The target is phosphoglycerate mutase from Flavobacteriaceae.

Target sequence: MRYLLLVLSIICFSCGNDTKQATVSEETTTTTYYLIRHAEKDRNTTDNPELTEQGKKRAAHWADHFKNIDLDAVYSTNYKRTLATAAPTAQKKGLTVQQYDPTKLYDENFQKATFGKNVLIVGHSNTTPTFVNTILGDHRYGDIPDTENGMLYTVWVHDNGTKAVREEKIPVN

Starting binder: QVKIYFDQPIEEDIDIEAEDGIAYRIDKDGNLSPLTEAEKELFLKLAKDFDIELDEEFLEKLKKQ

Predicted starting complex, target first:
Amino acid sequence: MRYLLLVLSIICFSCGNDTKQATVSEETTTTTYYLIRHAEKDRNTTDNPELTEQGKKRAAHWADHFKNIDLDAVYSTNYKRTLATAAPTAQKKGLTVQQYDPTKLYDENFQKATFGKNVLIVGHSNTTPTFVNTILGDHRYGDIPDTENGMLYTVWVHDNGTKAVREEKIPVN
Amino acid sequence: QVKIYFDQPIEEDIDIEAEDGIAYRIDKDGNLSPLTEAEKELFLKLAKDFDIELDEEFLEKLKKQ
Repeated sequence: MRYLLLVLSIICFSCGNDTKQATVSEETTTTTYYLIRHAEKDRNTTDNPELTEQGKKRAAHWADHFKNIDLDAVYSTNYKRTLATAAPTAQKKGLTVQQYDPTKLYDENFQKATFGKNVLIVGHSNTTPTFVNTILGDHRYGDIPDTENGMLYTVWVHDNGTKAVREEKIPVN
Repeated sequence: QVKIYFDQPIEEDIDIEAEDGIAYRIDKDGNLSPLTEAEKELFLKLAKDFDIELDEEFLEKLKKQ
């Protein structure tokens, strides 16, 4: 007969009713995405245009905007205008610009690589709002107007599934 | 212009959008309703939960709503 296993295991071990509640603390990990469109492009070039001089000033202004905001990673599509928009910020932060595939936005590998981090993502008038919508799982934001290069989307993602978005225009002098 | 949107999952029932200190509750059909005082407190709690800073002009407008 074997018995009877051991009820003993419950014993409250005694110990400790140690109730240090105190530690509830940390409940969530937040991932923060900052999403922008490339700066002003040369409109006289039909293939892979570079930034205009105004676009270069805006790219430098993004680096100034982020100077007191912690960033852990910088991502860009593989175009001259998006890479040049990302570069001043990445250089100031000591980060390399990582590339993402605009046909595979917010995929599982990207989510794992960015979890709990503060991340700048540089894209295009259609790709950038699509990226935000993909993070939300909803079709909330439309294409950025062709003449708007100063839009900033900030997306907070809690690990409990809640999300927030801030949409603002950042002026340049 | 600053627009803030809170996306809460299923059991919460509350999606809140604020633009320049004017905030609304959004129902499942997309209808906007003004916030009650208790719901304004919820908005501020959500902003704290996400560590979102709101400037004083935004806060003053929200209080007047």

All structures and outcomes here come from computed predictions, not from measurements.

How is Q1->L + F6->Y expected to bind relative to the incumbent, the best design so far?

Result: Likely much impaired, with no reliable pose. The binder's Q1 only grazes the target, but F6, on its first strand, rests against target A164. Tyrosine adds a hydroxyl that may not suit this nonpolar contact, though either mutation could be responsible.

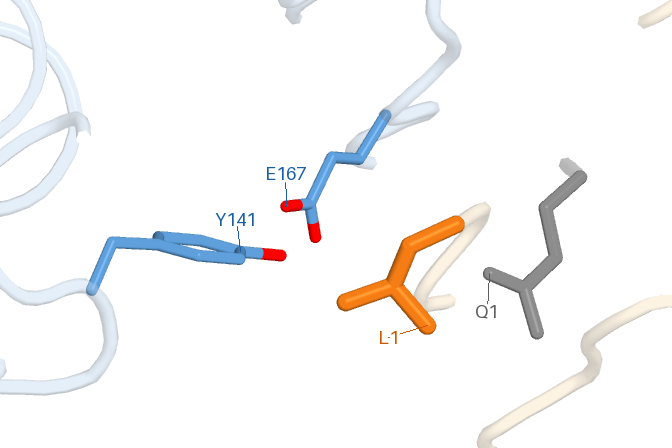
Q1->L overlaid on the earlier pose near Y141 and E167, with the old side chain gray, the new one orange and target residues blue. Here and below, any dashes link polar atoms that lie close in one sampled model; the description keeps to bonds found in a majority of the models.

Which is predicted to bind more tightly, Y5->I + F6->M + E53->D or the incumbent?

Result: The incumbent, by far; the variant cannot be placed with confidence. Binder Y5 lies against target L136 and R140 and forms a backbone hydrogen bond with V165. Losing the rings of both Y5 and F6 probably matters more than shortening E53, a loop residue at the interface's edge.

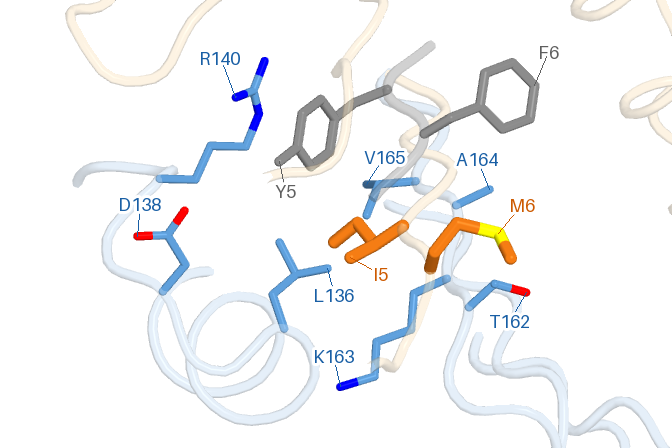
Y5->I + F6->M overlaid on the earlier pose, with target L136, R140, A164 and V165.

Is Y5->V + E17->K + F50->N positive, negative or null for predicted affinity?

Result: Strongly negative, most likely, and no dependable pose emerges. Valine shrinks position 5, while lysine puts a positive charge where E17, on the second strand, forms a salt bridge with target R140. Asparagine replaces F50, a ring on the first helix that covers target W156, H158, T162, K163 and A164. Any of these could be costly.

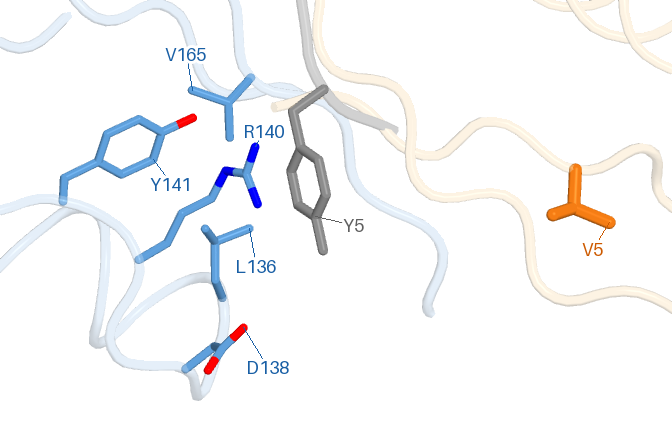
Y5->V overlaid on the earlier pose, with target L136, R140 and V165.

Does F6->L + E17->D + F50->L favour modelled binding or disfavour it?

Result: It heavily disfavours it, leaving the pose uncertain. Leucine stays hydrophobic and aspartate stays acidic, but each is smaller than the residue it replaces. The contacts at target A164, R140 and W156 may depend on shape and reach as well as chemical class.

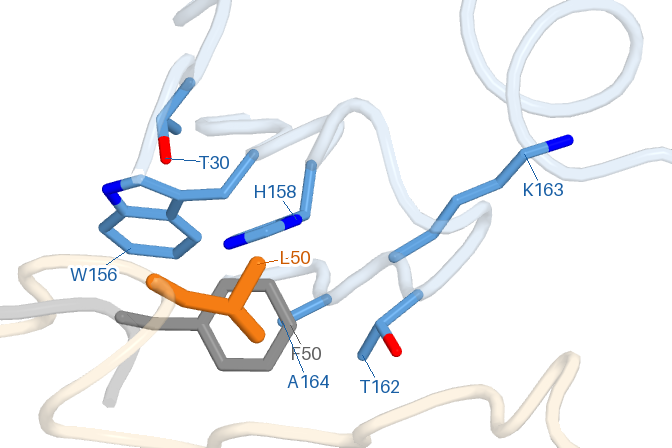
F50->L beside target W156, H158, T162, K163 and A164.

What impact does D7->N + Q8->L + E12->K have on predicted binding strength?

Result: It rises greatly, and this design becomes the incumbent. On the first strand, N7 keeps the backbone hydrogen bond and packing that D7 has with target K163 and adds contact with L136. Binder Y5 also settles against target V165. In the following loop, L8 only brushes target T162 and position 12 has no lasting contact. A neutral residue 7 may suit this spot better, but the three mutations are not separated.

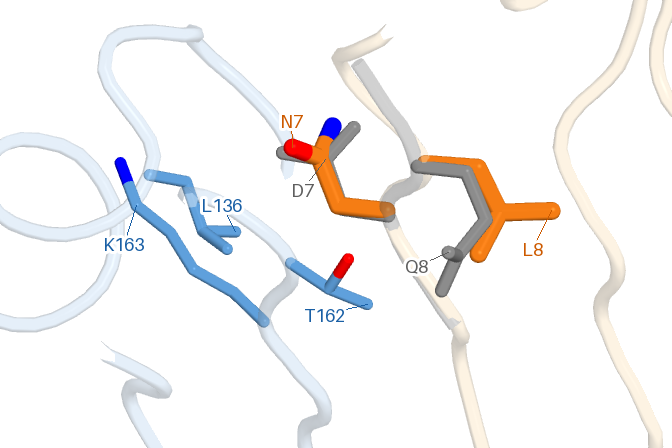
D7->N + Q8->L with target L136, T162 and K163.

Would N7->E + E17->Y + I52->R likely compromise the binder's hold?

Result: Yes, likely severely. E7 gains a salt bridge with target K163 but sits near the like charge of target D138. Y17 gives up the bridge to target R140, and R52 loses the loop isoleucine's contact with target W156. Packing by binder K3, Y5 and F50 also thins, so the new bridge apparently cannot repay the losses.

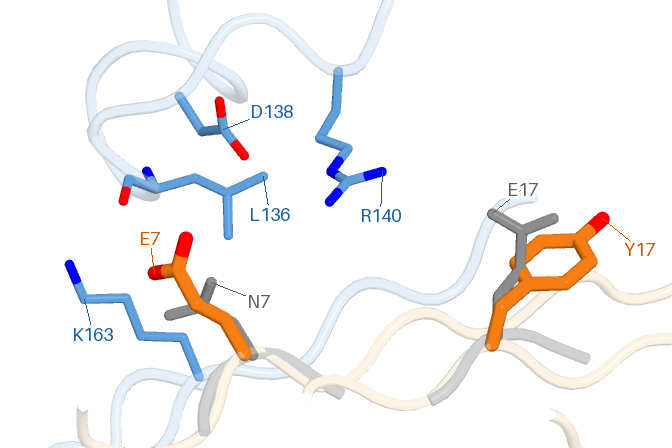
N7->E + E17->Y with target L136, D138, R140 and K163.

How is E17->F + F50->W expected to bind relative to the incumbent?

Result: Likely impaired. W50 covers the same target patch as phenylalanine and adds a hydrogen bond to H158. However, uncharged F17 merely skims target R140, and binder Y5 slips off V165. The lost salt bridge is a plausible cause, so tryptophan itself cannot be judged.

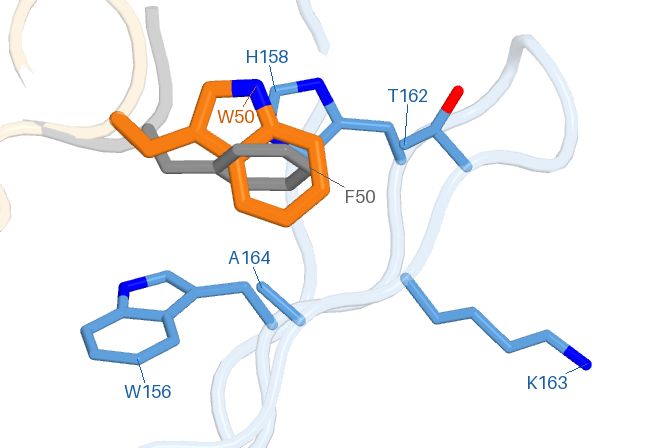
F50->W against target W156, H158, T162, K163 and A164.

Which is predicted to bind more tightly, D49->E + I52->F or the incumbent?

Result: The incumbent. On the first helix, the longer E49 packs and hydrogen bonds with target H158, which D49 now hardly reaches, and F52 still meets target W156. Yet binder F50 loses contact with target K163, perhaps because its bulkier neighbours disturb its seating.

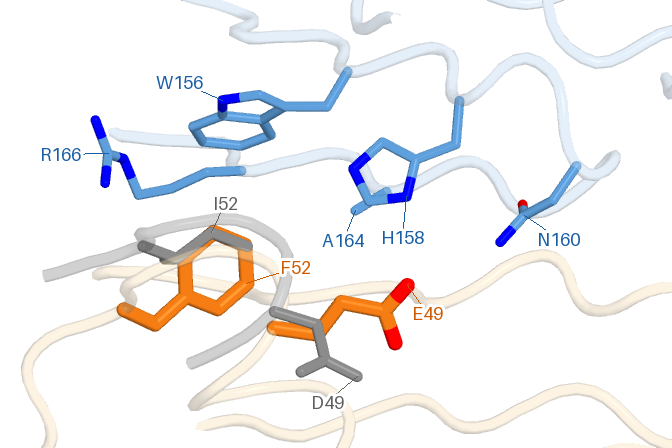
D49->E + I52->F with target W156, H158 and R166.

Is I26->D + E53->Q positive, negative or null for predicted affinity?

Result: Negative, most likely. D26, on the third strand, turns a glancing contact with target R140 into a salt bridge, while position 53 stays marginal to target R166. The contacts do not explain the decline, though replacing a hydrophobic strand residue with aspartate might unsettle the binder's fold.

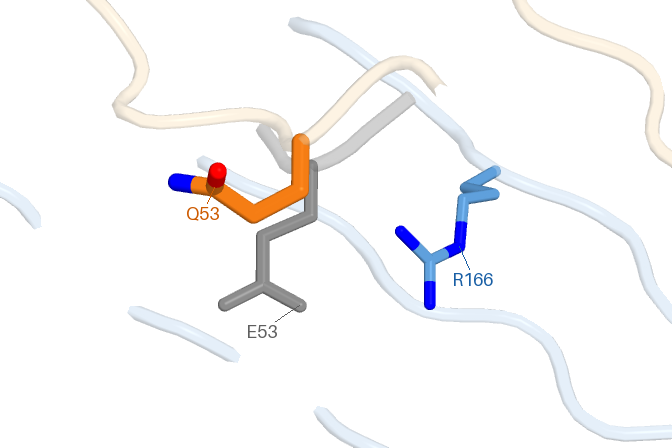
E53->Q near target R166.

Does I4->S + I10->Y + E53->V favour modelled binding or disfavour it?

Result: It strongly disfavours it. In the loop, Y10 newly packs against target N160 and hydrogen bonds to its backbone. But small, polar S4 abandons the isoleucine's packing on target R166, V53 drifts clear, and binder Y5 and N7 each lose some packing. A loosened first strand probably outweighs the gain.

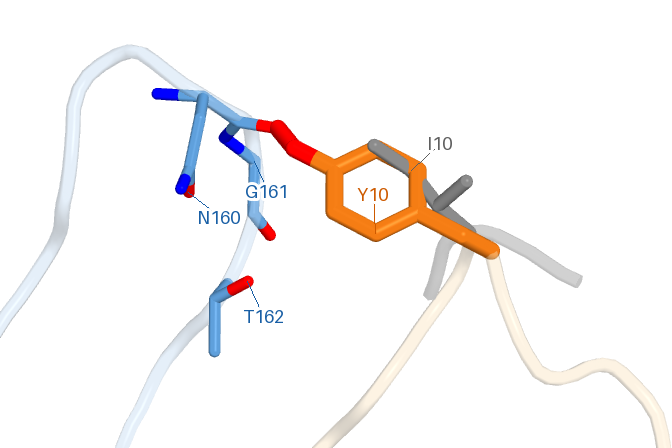
I10->Y with target N160, G161 and T162.

What impact does I4->M + N7->E have on predicted binding strength?

Result: It decreases. M4 preserves the contact with target R166. E7 again bridges to target K163 while approaching acidic D138. Repulsion there would fit the better showing of asparagine than either acid, although methionine may share the blame.

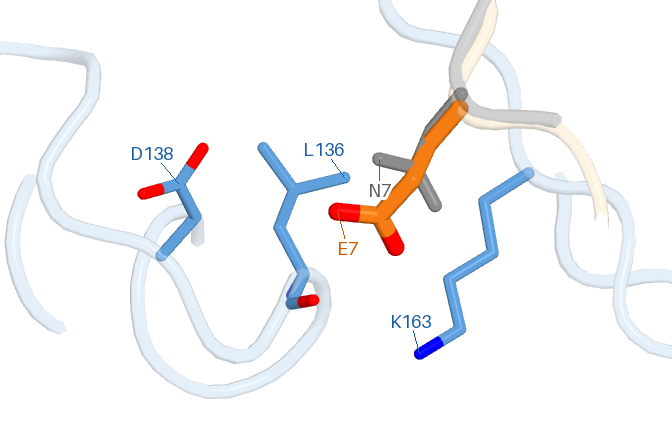
N7->E with target L136, D138 and K163.

Would D15->S + D49->E likely compromise the binder's hold?

Result: Yes, it likely weakens it. Position 15, on the second strand, has no stable target contact either way, and E49 only grazes target H158 this time. Binder N7 loses its packing against target K163, but the contacts offer no direct link to either mutation.

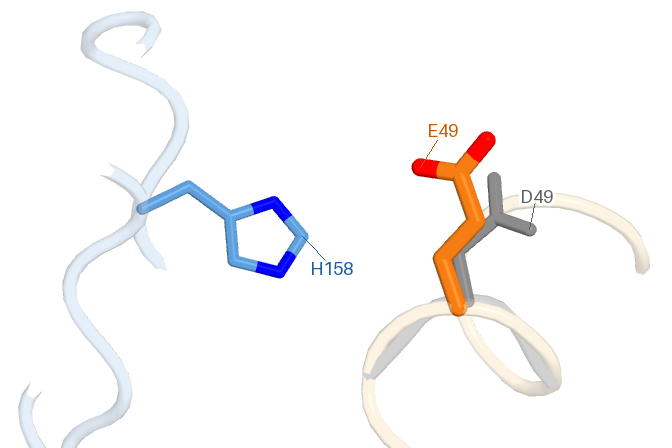
D49->E near target H158.

How is P9->L + E17->F + D49->L expected to bind relative to the incumbent?

Result: Likely far weaker, without a trustworthy pose. Binder P9 rests on target T162, and its rigid ring may shape the loop after the first strand. This design removes that constraint along with two acids, including the partner of target R140, so the cause is ambiguous.

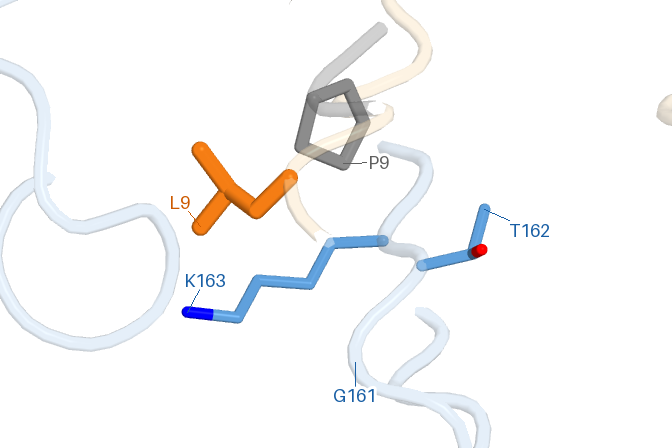
P9->L with target G161, T162 and K163.

Which is predicted to bind more tightly, I10->L + Y24->R or the incumbent?

Result: The variant, which becomes the incumbent. L10 packs against target N160, where isoleucine makes no lasting contact, perhaps because leucine branches farther from the backbone. Position 24, on the third strand, stays off the target, but an indirect contribution is possible.

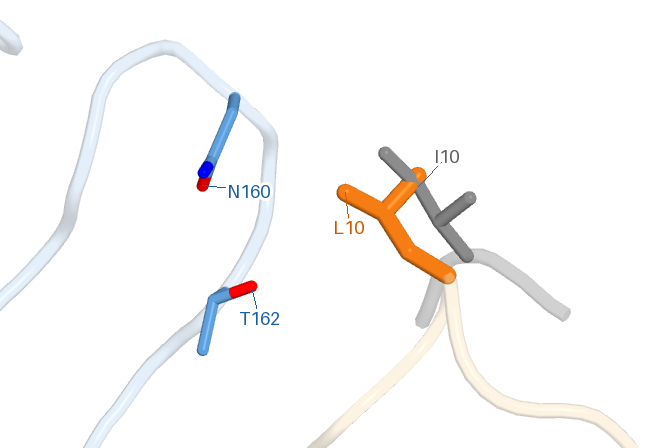
I10->L with target N160 and T162.

Is K3->L + L8->I + L10->P positive, negative or null for predicted affinity?

Result: Very negative, most likely. L3 retains the backbone hydrogen bond and packing with target E167, and I8 meets target T162, but P10 loses N160. The pose shifts: binder D15 replaces E17 at target R140, and F50 gains a backbone hydrogen bond to W156. A second consecutive proline may distort the loop.

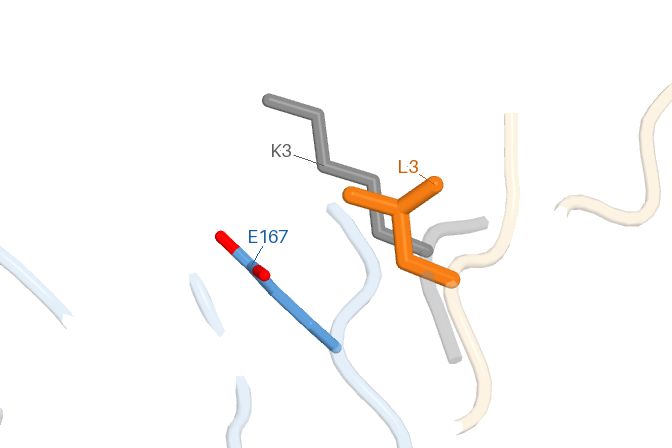
K3->L beside target E167.

Does F50->L + I52->E favour modelled binding or disfavour it?

Result: It sharply disfavours it, and no convincing pose remains. Both binder positions lie against target W156. A smaller side chain at one and a charge at the other probably leave that aromatic surface poorly covered.

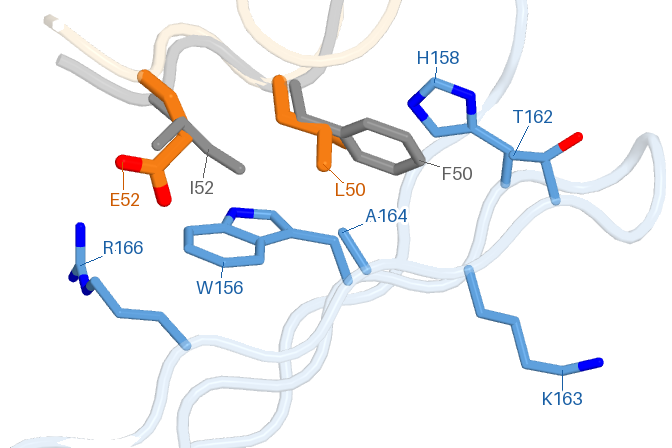
F50->L + I52->E overlaid on the earlier pose, with target W156, H158 and A164.

What impact does E17->G + D49->N have on predicted binding strength?

Result: It falls steeply. Glycine cannot bridge to target R140 and may destabilise the second strand, while N49 only brushes target L4 and H158. Binder D15 picks up R140 and binder I4 packs on R166, but Y5, N7 and L10 all lose packing. The substitute bridge does not seem to preserve the fit.

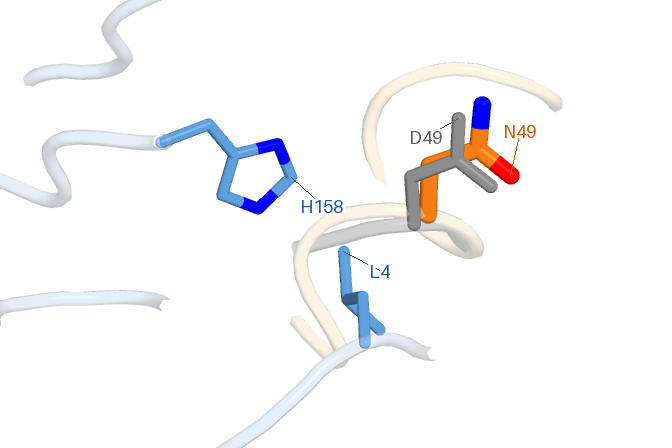
D49->N near target L4 and H158.

Would F6->E + L8->F likely compromise the binder's hold?

Result: Yes, likely badly, as the pose becomes unreliable. Glutamate puts a charge where the binder's ring meets the methyl group of target A164, a probable mismatch. F8 also adds bulk near target T162, with an unknown share in the outcome.

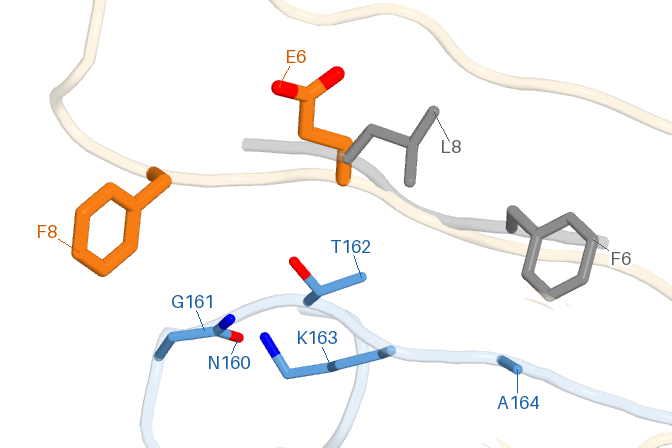
F6->E + L8->F overlaid on the earlier pose, with target T162, K163 and A164.

How is Q1->S + I14->F + L62->F expected to bind relative to the incumbent?

Result: Likely improved, and it becomes the incumbent. S1 skims target E167, E168 and K169 as glutamine does. Neither F14, in a loop, nor F62, on the second helix, steadily touches the target, and binder P9 and L10 lose their packing on T162 and N160. The contacts do not explain the gain; better packing within the binder is one possibility.

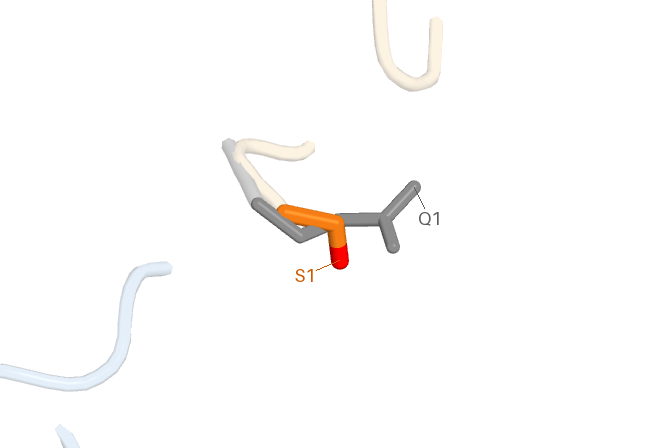
Q1->S, with no target residue close enough to be drawn.

This design is the best overall, with a confidently modelled interface and far better predicted binding than the start. It carries Q1->S + D7->N + Q8->L + I10->L + E12->K + I14->F + Y24->R + L62->F.

Final binder: SVKIYFNLPLEKDFDIEAEDGIARRIDKDGNLSPLTEAEKELFLKLAKDFDIELDEEFLEKFKKQ

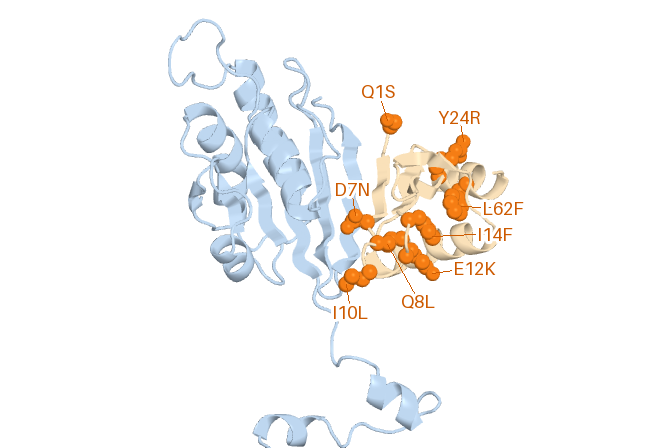
The final complex, with the target pale blue, the binder pale orange and side chains that differ from the start as orange spheres.

What does this target want from a binder?

The predictions favour a strand whose positions 3, 5 and 7 form backbone hydrogen bonds with target E167, V165 and K163. Along it, they favour tyrosine at 5 against target L136 and R140, phenylalanine at 6 over A164, and neutral asparagine at 7. At either end, binder V2 meets target R166, and L8 and P9 meet T162 and G161. Beyond the strand, they favour glutamate at 17 for target R140, an aromatic ring at 50 across the patch from W156 to A164, and isoleucine at 52 against W156.

They disfavour shrinking those rings, introducing charge at 6 or 52, placing an acid at 7 near target D138, and replacing E17. Because every design combines mutations, these preferences are inferences, but extra hydrogen bonds or salt bridges repeatedly fail to improve the prediction when established contacts are lost.